# Fitting a nanobody to a Pseudomonas DUF2087 protein

The surface this nanobody covers is a mostly helical patch on a DUF2087 domain-containing protein from Pseudomonas, where hydrophobic side chains lie among charged and polar ones. All structures and binding outcomes here are computed predictions, with no affinity measurements behind them.

Target: MNAITQQITQEQRRLAAVNRWFALYDDVERRRDCPSSHHEELLRQADEMDRLGLIDWREWRDLRRLADRGLLKAVAGADYHPCSRLLR

Starting nanobody: QLQLVESGGGLVQPGGSLRLSCEASGFTVSNSIMAWYRQAPGKQRELVAFIMPNGFTSYADSVKGRFTISRDNAKNTVYLQMNSLRPEDTAIYYCAKGDYVGDVIIYDYWGKGTPVTVSS

Predicted structure:
């Protein structure tokens, strides 16, 4: 009964979305292999969370800054290599 | 082996301030997802604030602008600075450690809590 009828609250939605964002951010293999695609998805998710009101302006700015820093580290790293483009 | 010990709770008047501390042992707080939760009488435990290893912080809407989560890596301690306290902030406050289980974050280690009462 509780598992079927429980509604996700706005705070649970926010926590789930931020958790997904950081799970992606911490996916070091994906960032190393496809840094541009990884960065684009991090920005898209941050913008989506902002549009949905799940995060405020400061949080949105901070997530985008983290995404930018992640890209810069991946491009400057010794292990950087170009992403294989998949037709989507 | 993992322990979280909260302190700093107490009785305070409306408009007052308290700083809660959560001293961790058995792990490094700066490498972990750390959170404060609270549970008021007759209510479900609710998230108050969290801090990610990279320093990102987030707050429940009800406490934004009044509460600040921070950490001191040298003391392996997480803080919750609570300003402009209101009676509805009355609760037992819990420190929690989050971990990745696959690509999901689970809070699976909790302190015993520190009570905060805001009353005239």
């Amino acid at each position: 009964m509780n598992a079927i009828t429980q509604q996700i609250t706005q705070e649970q939605r926010r926590l789930a979305a931020v958790n997904r964002w950081f799970a992606l951010y911490d996916d070091v293999e994906r960032r190393r292999d496809c840094p541009s695609s990884h960065h684009e998805e991090l920005l898209r998710q941050a913008d989506e969370m902002d549009r949905l009101g799940l995060i405020d302006w400061r949080e949105w700015r901070d997530l985008r800054r983290l995404a930018d820093r992640g890209l810069l580290k991946a491009v400057a790293g010794a292990d950087y290599h170009p992403c294989s483009r998949l037709l989507r | 082996q993992l322990q979280l010990v909260e302190s700093g709770g107490g009785l305070v008047q409306p408009g007052g301030s308290l700083r809660l501390s959560c001293e961790a042992s058995g792990f490094t707080v700066s490498n972990s997802i750390m959170a404060w939760y609270r549970q008021a009488p007759g209510k479900q435990r609710e998230l108050v604030a969290f801090i990610m290893p990279n320093g990102f912080t987030s707050y429940a809407d009800s406490v934004k602008g009044r509460f600040t989560i921070s950490r001191d890596n040298a003391k392996n301690t997480v803080y919750l600075q609570m300003n402009s306290l209101r009676p509805e902030d009355t609760a037992i406050y819990y420190c929690a450690k989050g971990d990745y289980v696959g690509d999901v974050i689970i809070y699976d280690y909790w302190g015993k809590g520190t009570p905060v009462t805001v009353s005239s």

Numbering runs sequentially along each chain, without an antibody scheme. At the start, the binder's CDR2 loop supplies most of the contact, with help from CDR3 and the framework. Each round changes the reference, meaning the best design so far, and is judged against it.

## Round 1: T57R

Q: What is T57R likely to do to binding?

A: Likely diminish it, so the starting design stays the reference. Binder T57, in CDR2, hydrogen-bonds to target R58 through both backbone and side chain. Arginine loses these bonds and only grazes target E59. A long, positive side chain is plausibly a poor neighbour for another arginine.

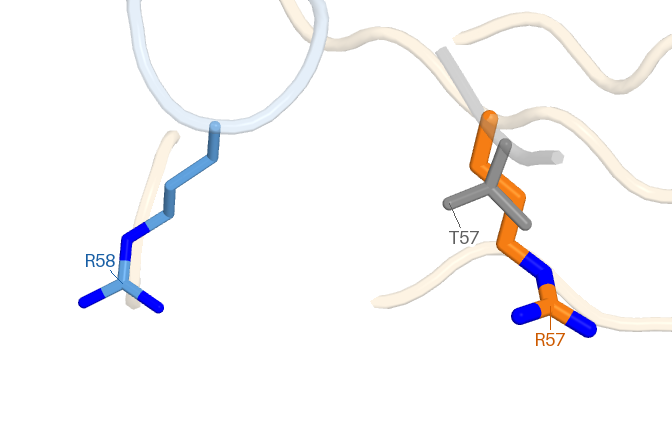
T57R beside target R58, with the old side chain gray, the new one orange and target residues blue. Each close-up shows one of several predicted models, with close polar atoms joined by dashes; the text goes by what most predictions agree on, which may be fewer bonds.

## Round 2: F50M+T57E

Q: Does F50M+T57E outperform the reference?

A: No, it is predicted to underperform badly and is dropped. In the reference's CDR2, F50 rests against target V18 while T57 bonds to target R58. The variant has no reliable bound structure, so the loss cannot be divided between removing the aromatic ring and replacing the threonine.

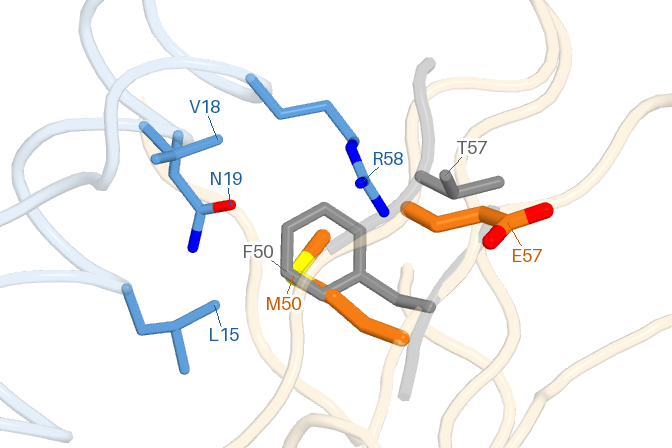
F50M+T57E with target L15, V18, N19 and R58.

## Round 3: F56H

Q: Is there any reason to worry about F56H?

A: Yes, binding is predicted to worsen sharply, and F56 stays. This CDR2 ring lies against target F22, E59, D62 and L63. With histidine, the binder cannot be placed with confidence. A smaller, more polar ring probably makes a poor partner for the hydrophobic F22 and L63.

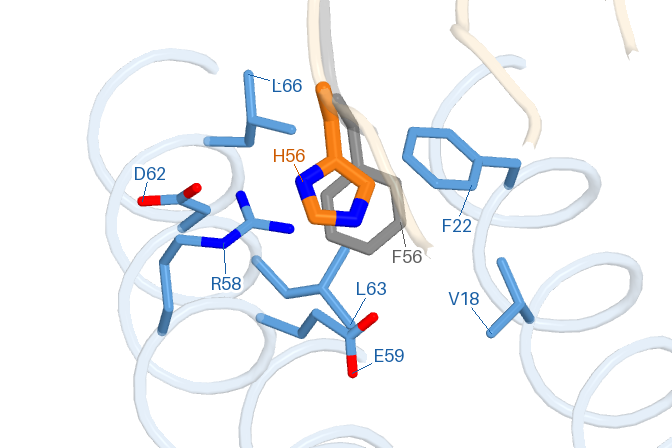
F56H laid onto the earlier pose, among target residues including F22, E59, D62 and L63.

## Round 4: I105L

Q: Suppose I105L is swapped in. Is that an upgrade?

A: No, it is a predicted downgrade and is set aside. Binder I105, in CDR3, touches target N19, whereas leucine settles against target L15. The two side chains are isomers, which suggests that the position of the branch matters here.

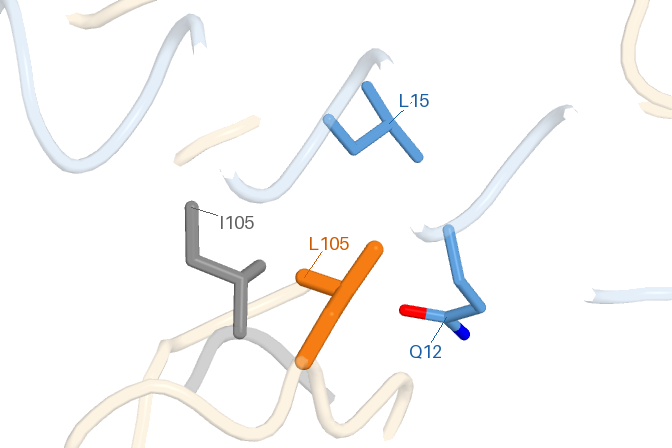
I105L near target Q12 and L15, with the old binder laid onto the new pose.

## Round 5: S58Y

Q: Does S58Y undermine the reference or build on it?

A: It severely undermines predicted binding and is discarded. Binder S58, in CDR2, hydrogen-bonds to target R14 and E59. Tyrosine also offers a hydroxyl, but at the end of a large ring that may not fit. No dependable pose emerges to confirm this.

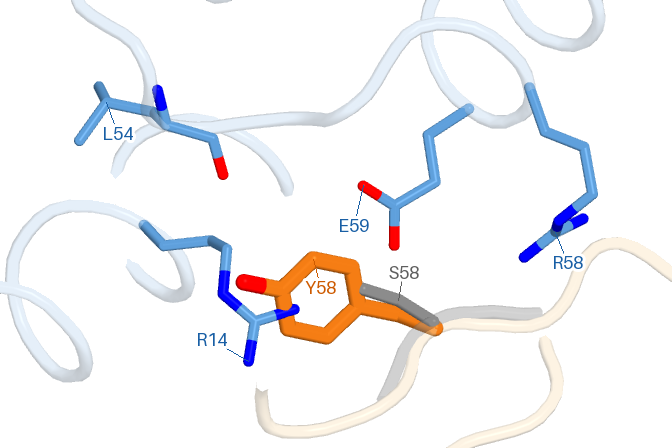
S58Y laid onto the earlier pose, with target R14, L54, R58 and E59.

## Round 6: T57Q

Q: What happens to affinity when T57Q is introduced?

A: Predicted affinity falls, so the binder keeps T57. Like arginine, glutamine gives up the bonds to target R58 and just brushes target E59. Because glutamine is neutral, charge repulsion cannot explain both losses. Threonine's compact shape and hydroxyl seem to suit this spot better than a long side chain.

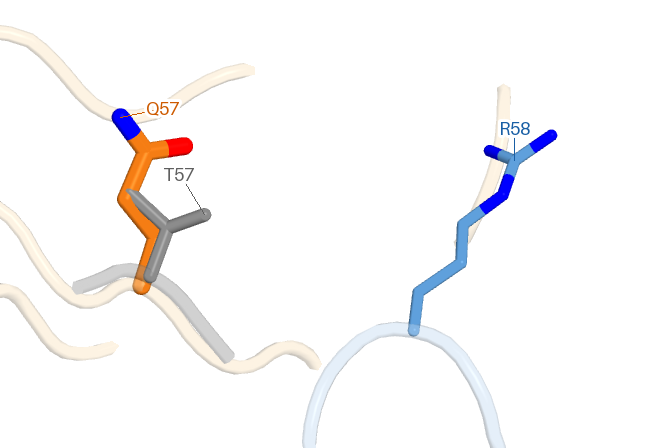
T57Q beside target R58.

## Round 7: N54W

Q: How is N54W likely to affect binding?

A: It is expected to diminish binding greatly and is not kept. Binder N54, in CDR2, sits against target F22 and L66. Tryptophan could in principle complement such hydrophobic neighbours, yet the variant finds no convincing placement. Its double ring may be too bulky.

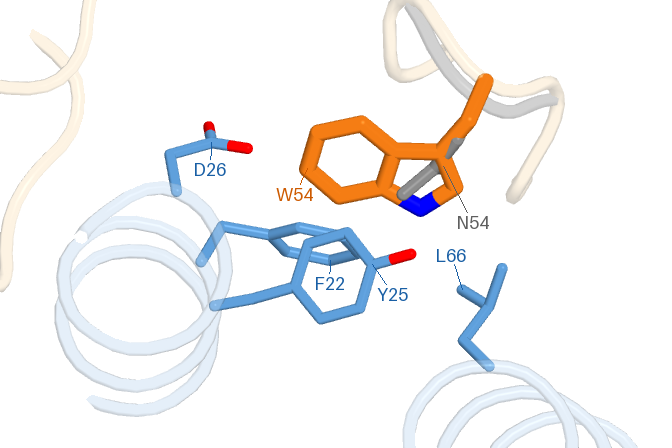
N54W laid onto the earlier pose, with target F22, Y25, D26 and L66.

## Round 8: Y59P+I105V

Q: Does Y59P+I105V do better than the reference?

A: No, its modelled binding is far worse, and the pair is dropped. Binder Y59, in CDR2, makes a backbone hydrogen bond to target R14. Proline only skims target R14 and E59, and the backbone bond from binder T57 to target R58 also disappears. In CDR3, V105 meets target L15 where isoleucine meets N19. Proline's rigid ring may distort the CDR2 backbone, but this round does not separate the changes.

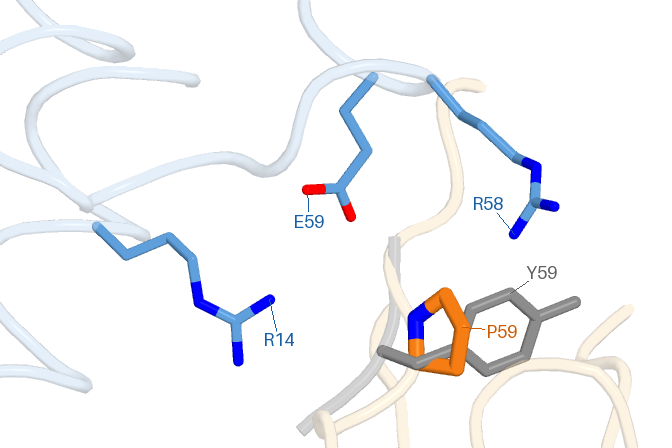
Y59P with target R14, R58 and E59.

## Round 9: N54H

Q: Is there any reason to worry about N54H?

A: No, it is predicted to enhance binding, and the variant becomes the reference. Binder H54 keeps asparagine's contact with target F22, trades L66 for Y25 and D26, and hydrogen-bonds to D26. A modest polar ring appears to serve both the aromatic and the acidic neighbours, without tryptophan's bulk.

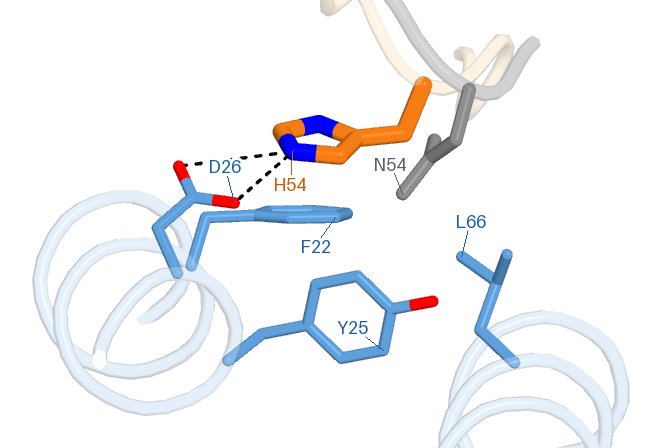
N54H with target F22, Y25, D26 and L66.

## Round 10: M52G

Q: Would swapping in M52G be an upgrade?

A: No, it is a computed downgrade, so M52 remains. This CDR2 methionine leans on target F22, while glycine makes no lasting contact. Binder P53 now reaches F22, and binder D103 gains a salt bridge to target R20, but these apparently cannot make up for the missing hydrophobic side chain.

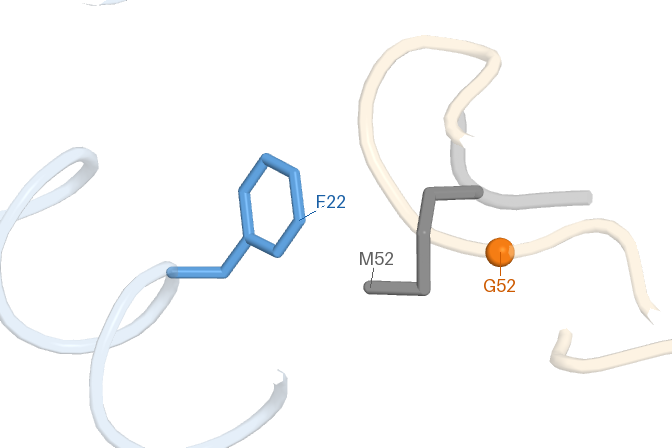
M52G beside target F22.

## Round 11: Y107F

Q: Does Y107F undermine the reference or build on it?

A: It builds on it, improving predicted binding, and joins N54H in the reference. Binder Y107, in CDR3, hardly reaches target L15, whereas phenylalanine packs against it. Removing the hydroxyl probably lets the ring sit more comfortably on that nonpolar side chain.

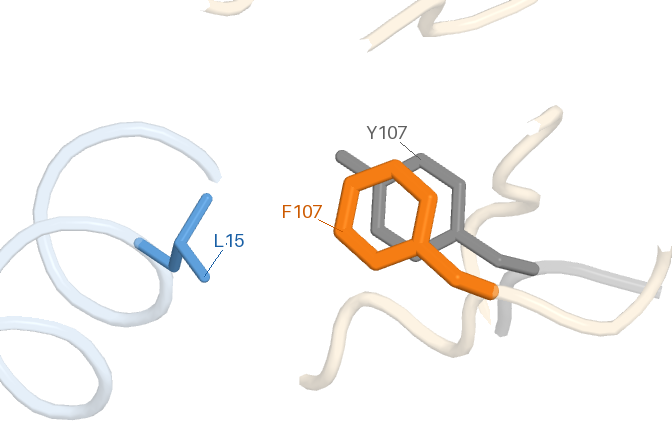
Y107F beside target L15.

## Round 12: F56L

Q: What happens to affinity with F56L?

A: Computed affinity falls steeply, and F56 stays. In the current reference, this binder ring spans target V18, F22, E59, D62 and L63, of which leucine retains only F22 and L63. Binder L47 also loses target L15, binder F50 loses target V18, and binder D103 loses its backbone bond to target N19. A new backbone bond from binder I105 to target Q12 does not compensate. Hydrophobicity alone seems insufficient without the broad, flat ring.

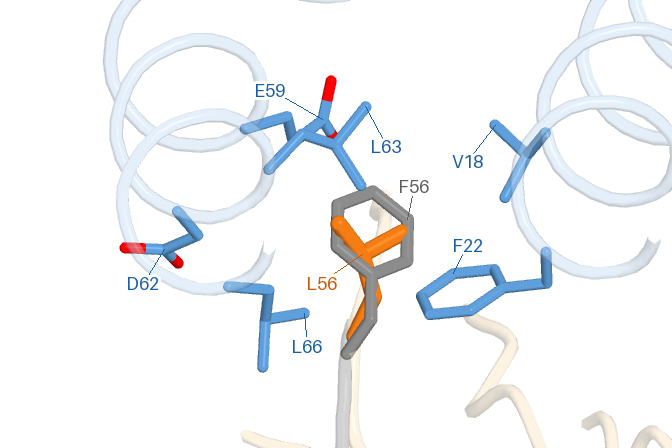
F56L among target V18, F22, E59, D62, L63 and L66.

## Round 13: Y100L

Q: What is Y100L likely to do to binding?

A: Likely very little, so the reference stands. Binder Y100, in CDR3, rests on target N19. Leucine scarcely touches that residue, and binder D103 loses its backbone bond to it. The even outcome suggests that neither contact contributes much.

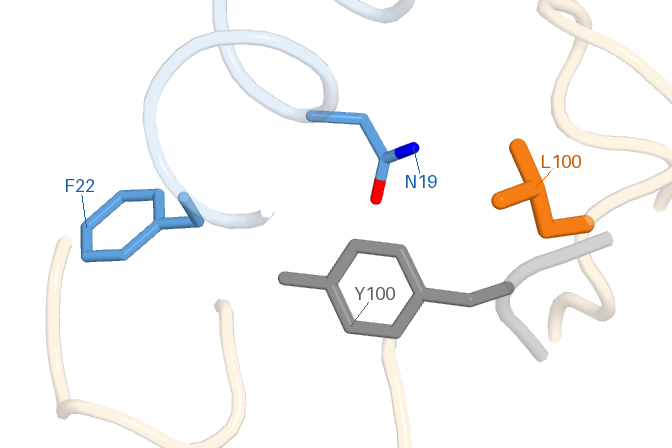
Y100L with target N19 and F22.

## Round 14: Y100S+I105V

Q: Does Y100S+I105V outperform the reference?

A: Yes, it is predicted to bind better, and both changes are carried forward. Binder S100 replaces tyrosine's packing against target N19 with a hydrogen bond. Binder V105 holds target L15 and N19, as I105 does by this stage, and it shares isoleucine's branch near the backbone.

The framework contacts shift too: binder A60 meets target E11, while binder D61 and K64 gain salt bridges to target R14 and E59, respectively. Binder T57 loses its bonds to target R58, and binder D103 its backbone bond to target N19. The gain may reflect this wider resettling, and neither change can be credited alone.

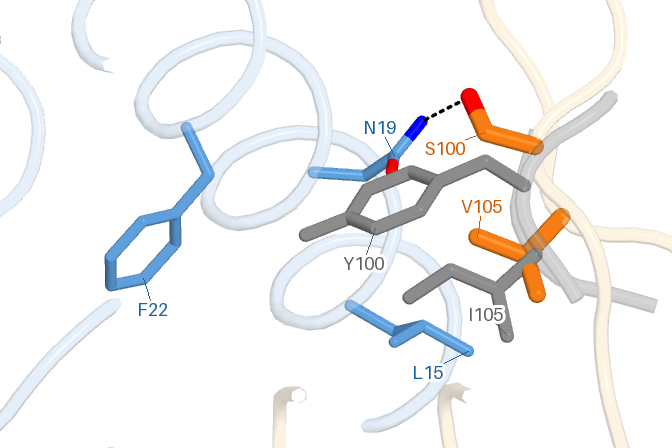
Y100S+I105V with target L15, N19 and F22.

## Round 15: V104Q

Q: Is there any reason to worry about V104Q?

A: No, it seems to leave predicted binding alone, and the reference is unchanged. Valine and glutamine both merely graze target N19 from this CDR3 position, so the added amide appears to find no useful partner.

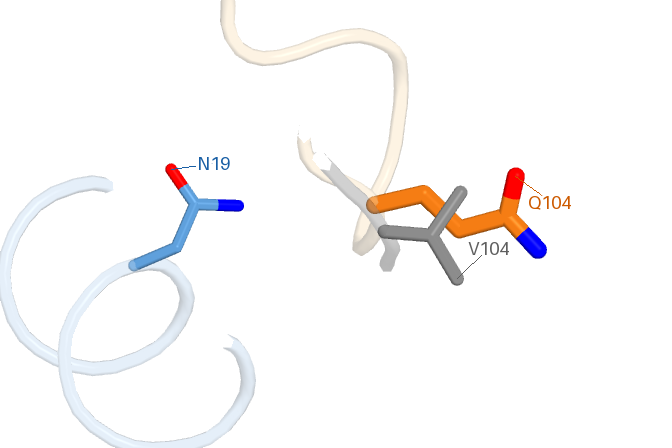
V104Q near target N19.

## Round 16: S100G

Q: Suppose S100G is swapped in. Is that an upgrade?

A: The prediction is more of a wash, so S100 stays. Glycine gives up the binder's serine hydrogen bond to target N19 and keeps only a faint contact. That bond therefore looks dispensable, and is unlikely to explain round 14 by itself.

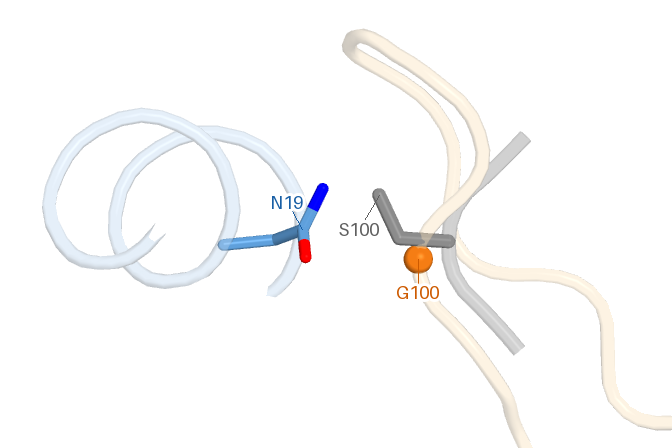
S100G beside target N19.

## Round 17: F56K

Q: Does F56K undermine the reference or build on it?

A: It badly undermines modelled binding and is rejected. Binder F56 touches acidic target E59 and D62, which might attract lysine, but also covers hydrophobic V18, F22 and L63. The variant has no trustworthy pose. Presumably a flexible, charged chain cannot replace the ring's packing.

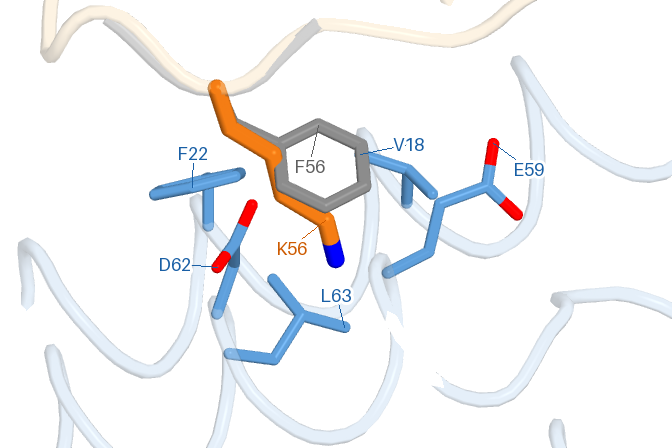
F56K laid onto the earlier pose, with target V18, F22, E59, D62 and L63.

## Round 18: G102N

Q: What happens to affinity when G102N is introduced?

A: Predicted affinity holds steady, and the change is not adopted. Neither glycine nor asparagine at this CDR3 position keeps in contact with the target, which fits the lack of effect.

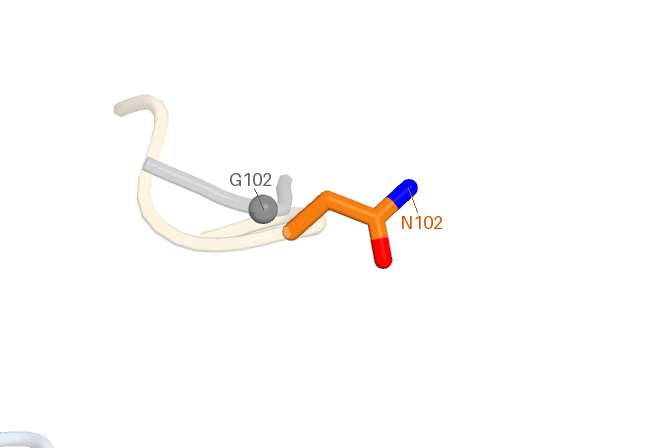
G102N, with no target residue close enough to be drawn.

## The resulting design

The best design is the reference from round 14, carrying N54H+Y100S+I105V+Y107F. It is predicted to bind far better than the start, with a confidently modelled interface.

Final nanobody: QLQLVESGGGLVQPGGSLRLSCEASGFTVSNSIMAWYRQAPGKQRELVAFIMPHGFTSYADSVKGRFTISRDNAKNTVYLQMNSLRPEDTAIYYCAKGDSVGDVVIFDYWGKGTPVTVSS

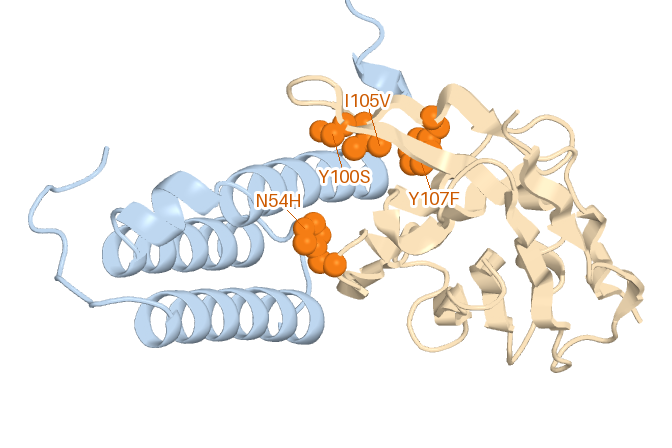
The whole final complex, with the target pale blue, the binder pale orange and side chains that differ from the start as orange spheres.

## What this target wants

The predictions favor a hydrophobic centre built on CDR2. Binder F56 covers target V18, F22 and L63, and histidine, leucine and lysine all fare far worse there. Beside it, binder M52 covers target V18 and F22, and binder F50 covers target L15 and V18. At binder position 54, the favored side chain is histidine, a modest ring able to bond to target D26.

Around target L15, the predictions favor nonpolar partners: phenylalanine over tyrosine at binder 107, and isoleucine or valine at 105, with framework L47 alongside. The polar contacts call for a small serine at binder 58 facing target E59, and the final model adds a backbone bond from binder Y59 to target R14 and salt bridges from binder D61 and K64.

Binder positions 100, 102 and 104 tolerate the substitutions tried. The predictions argue against tryptophan at 54, tyrosine at 58, glycine at 52, leucine at 105 and long side chains at 57. Methionine at 50 and proline at 59 are also suspect, although each is tested only as part of a pair.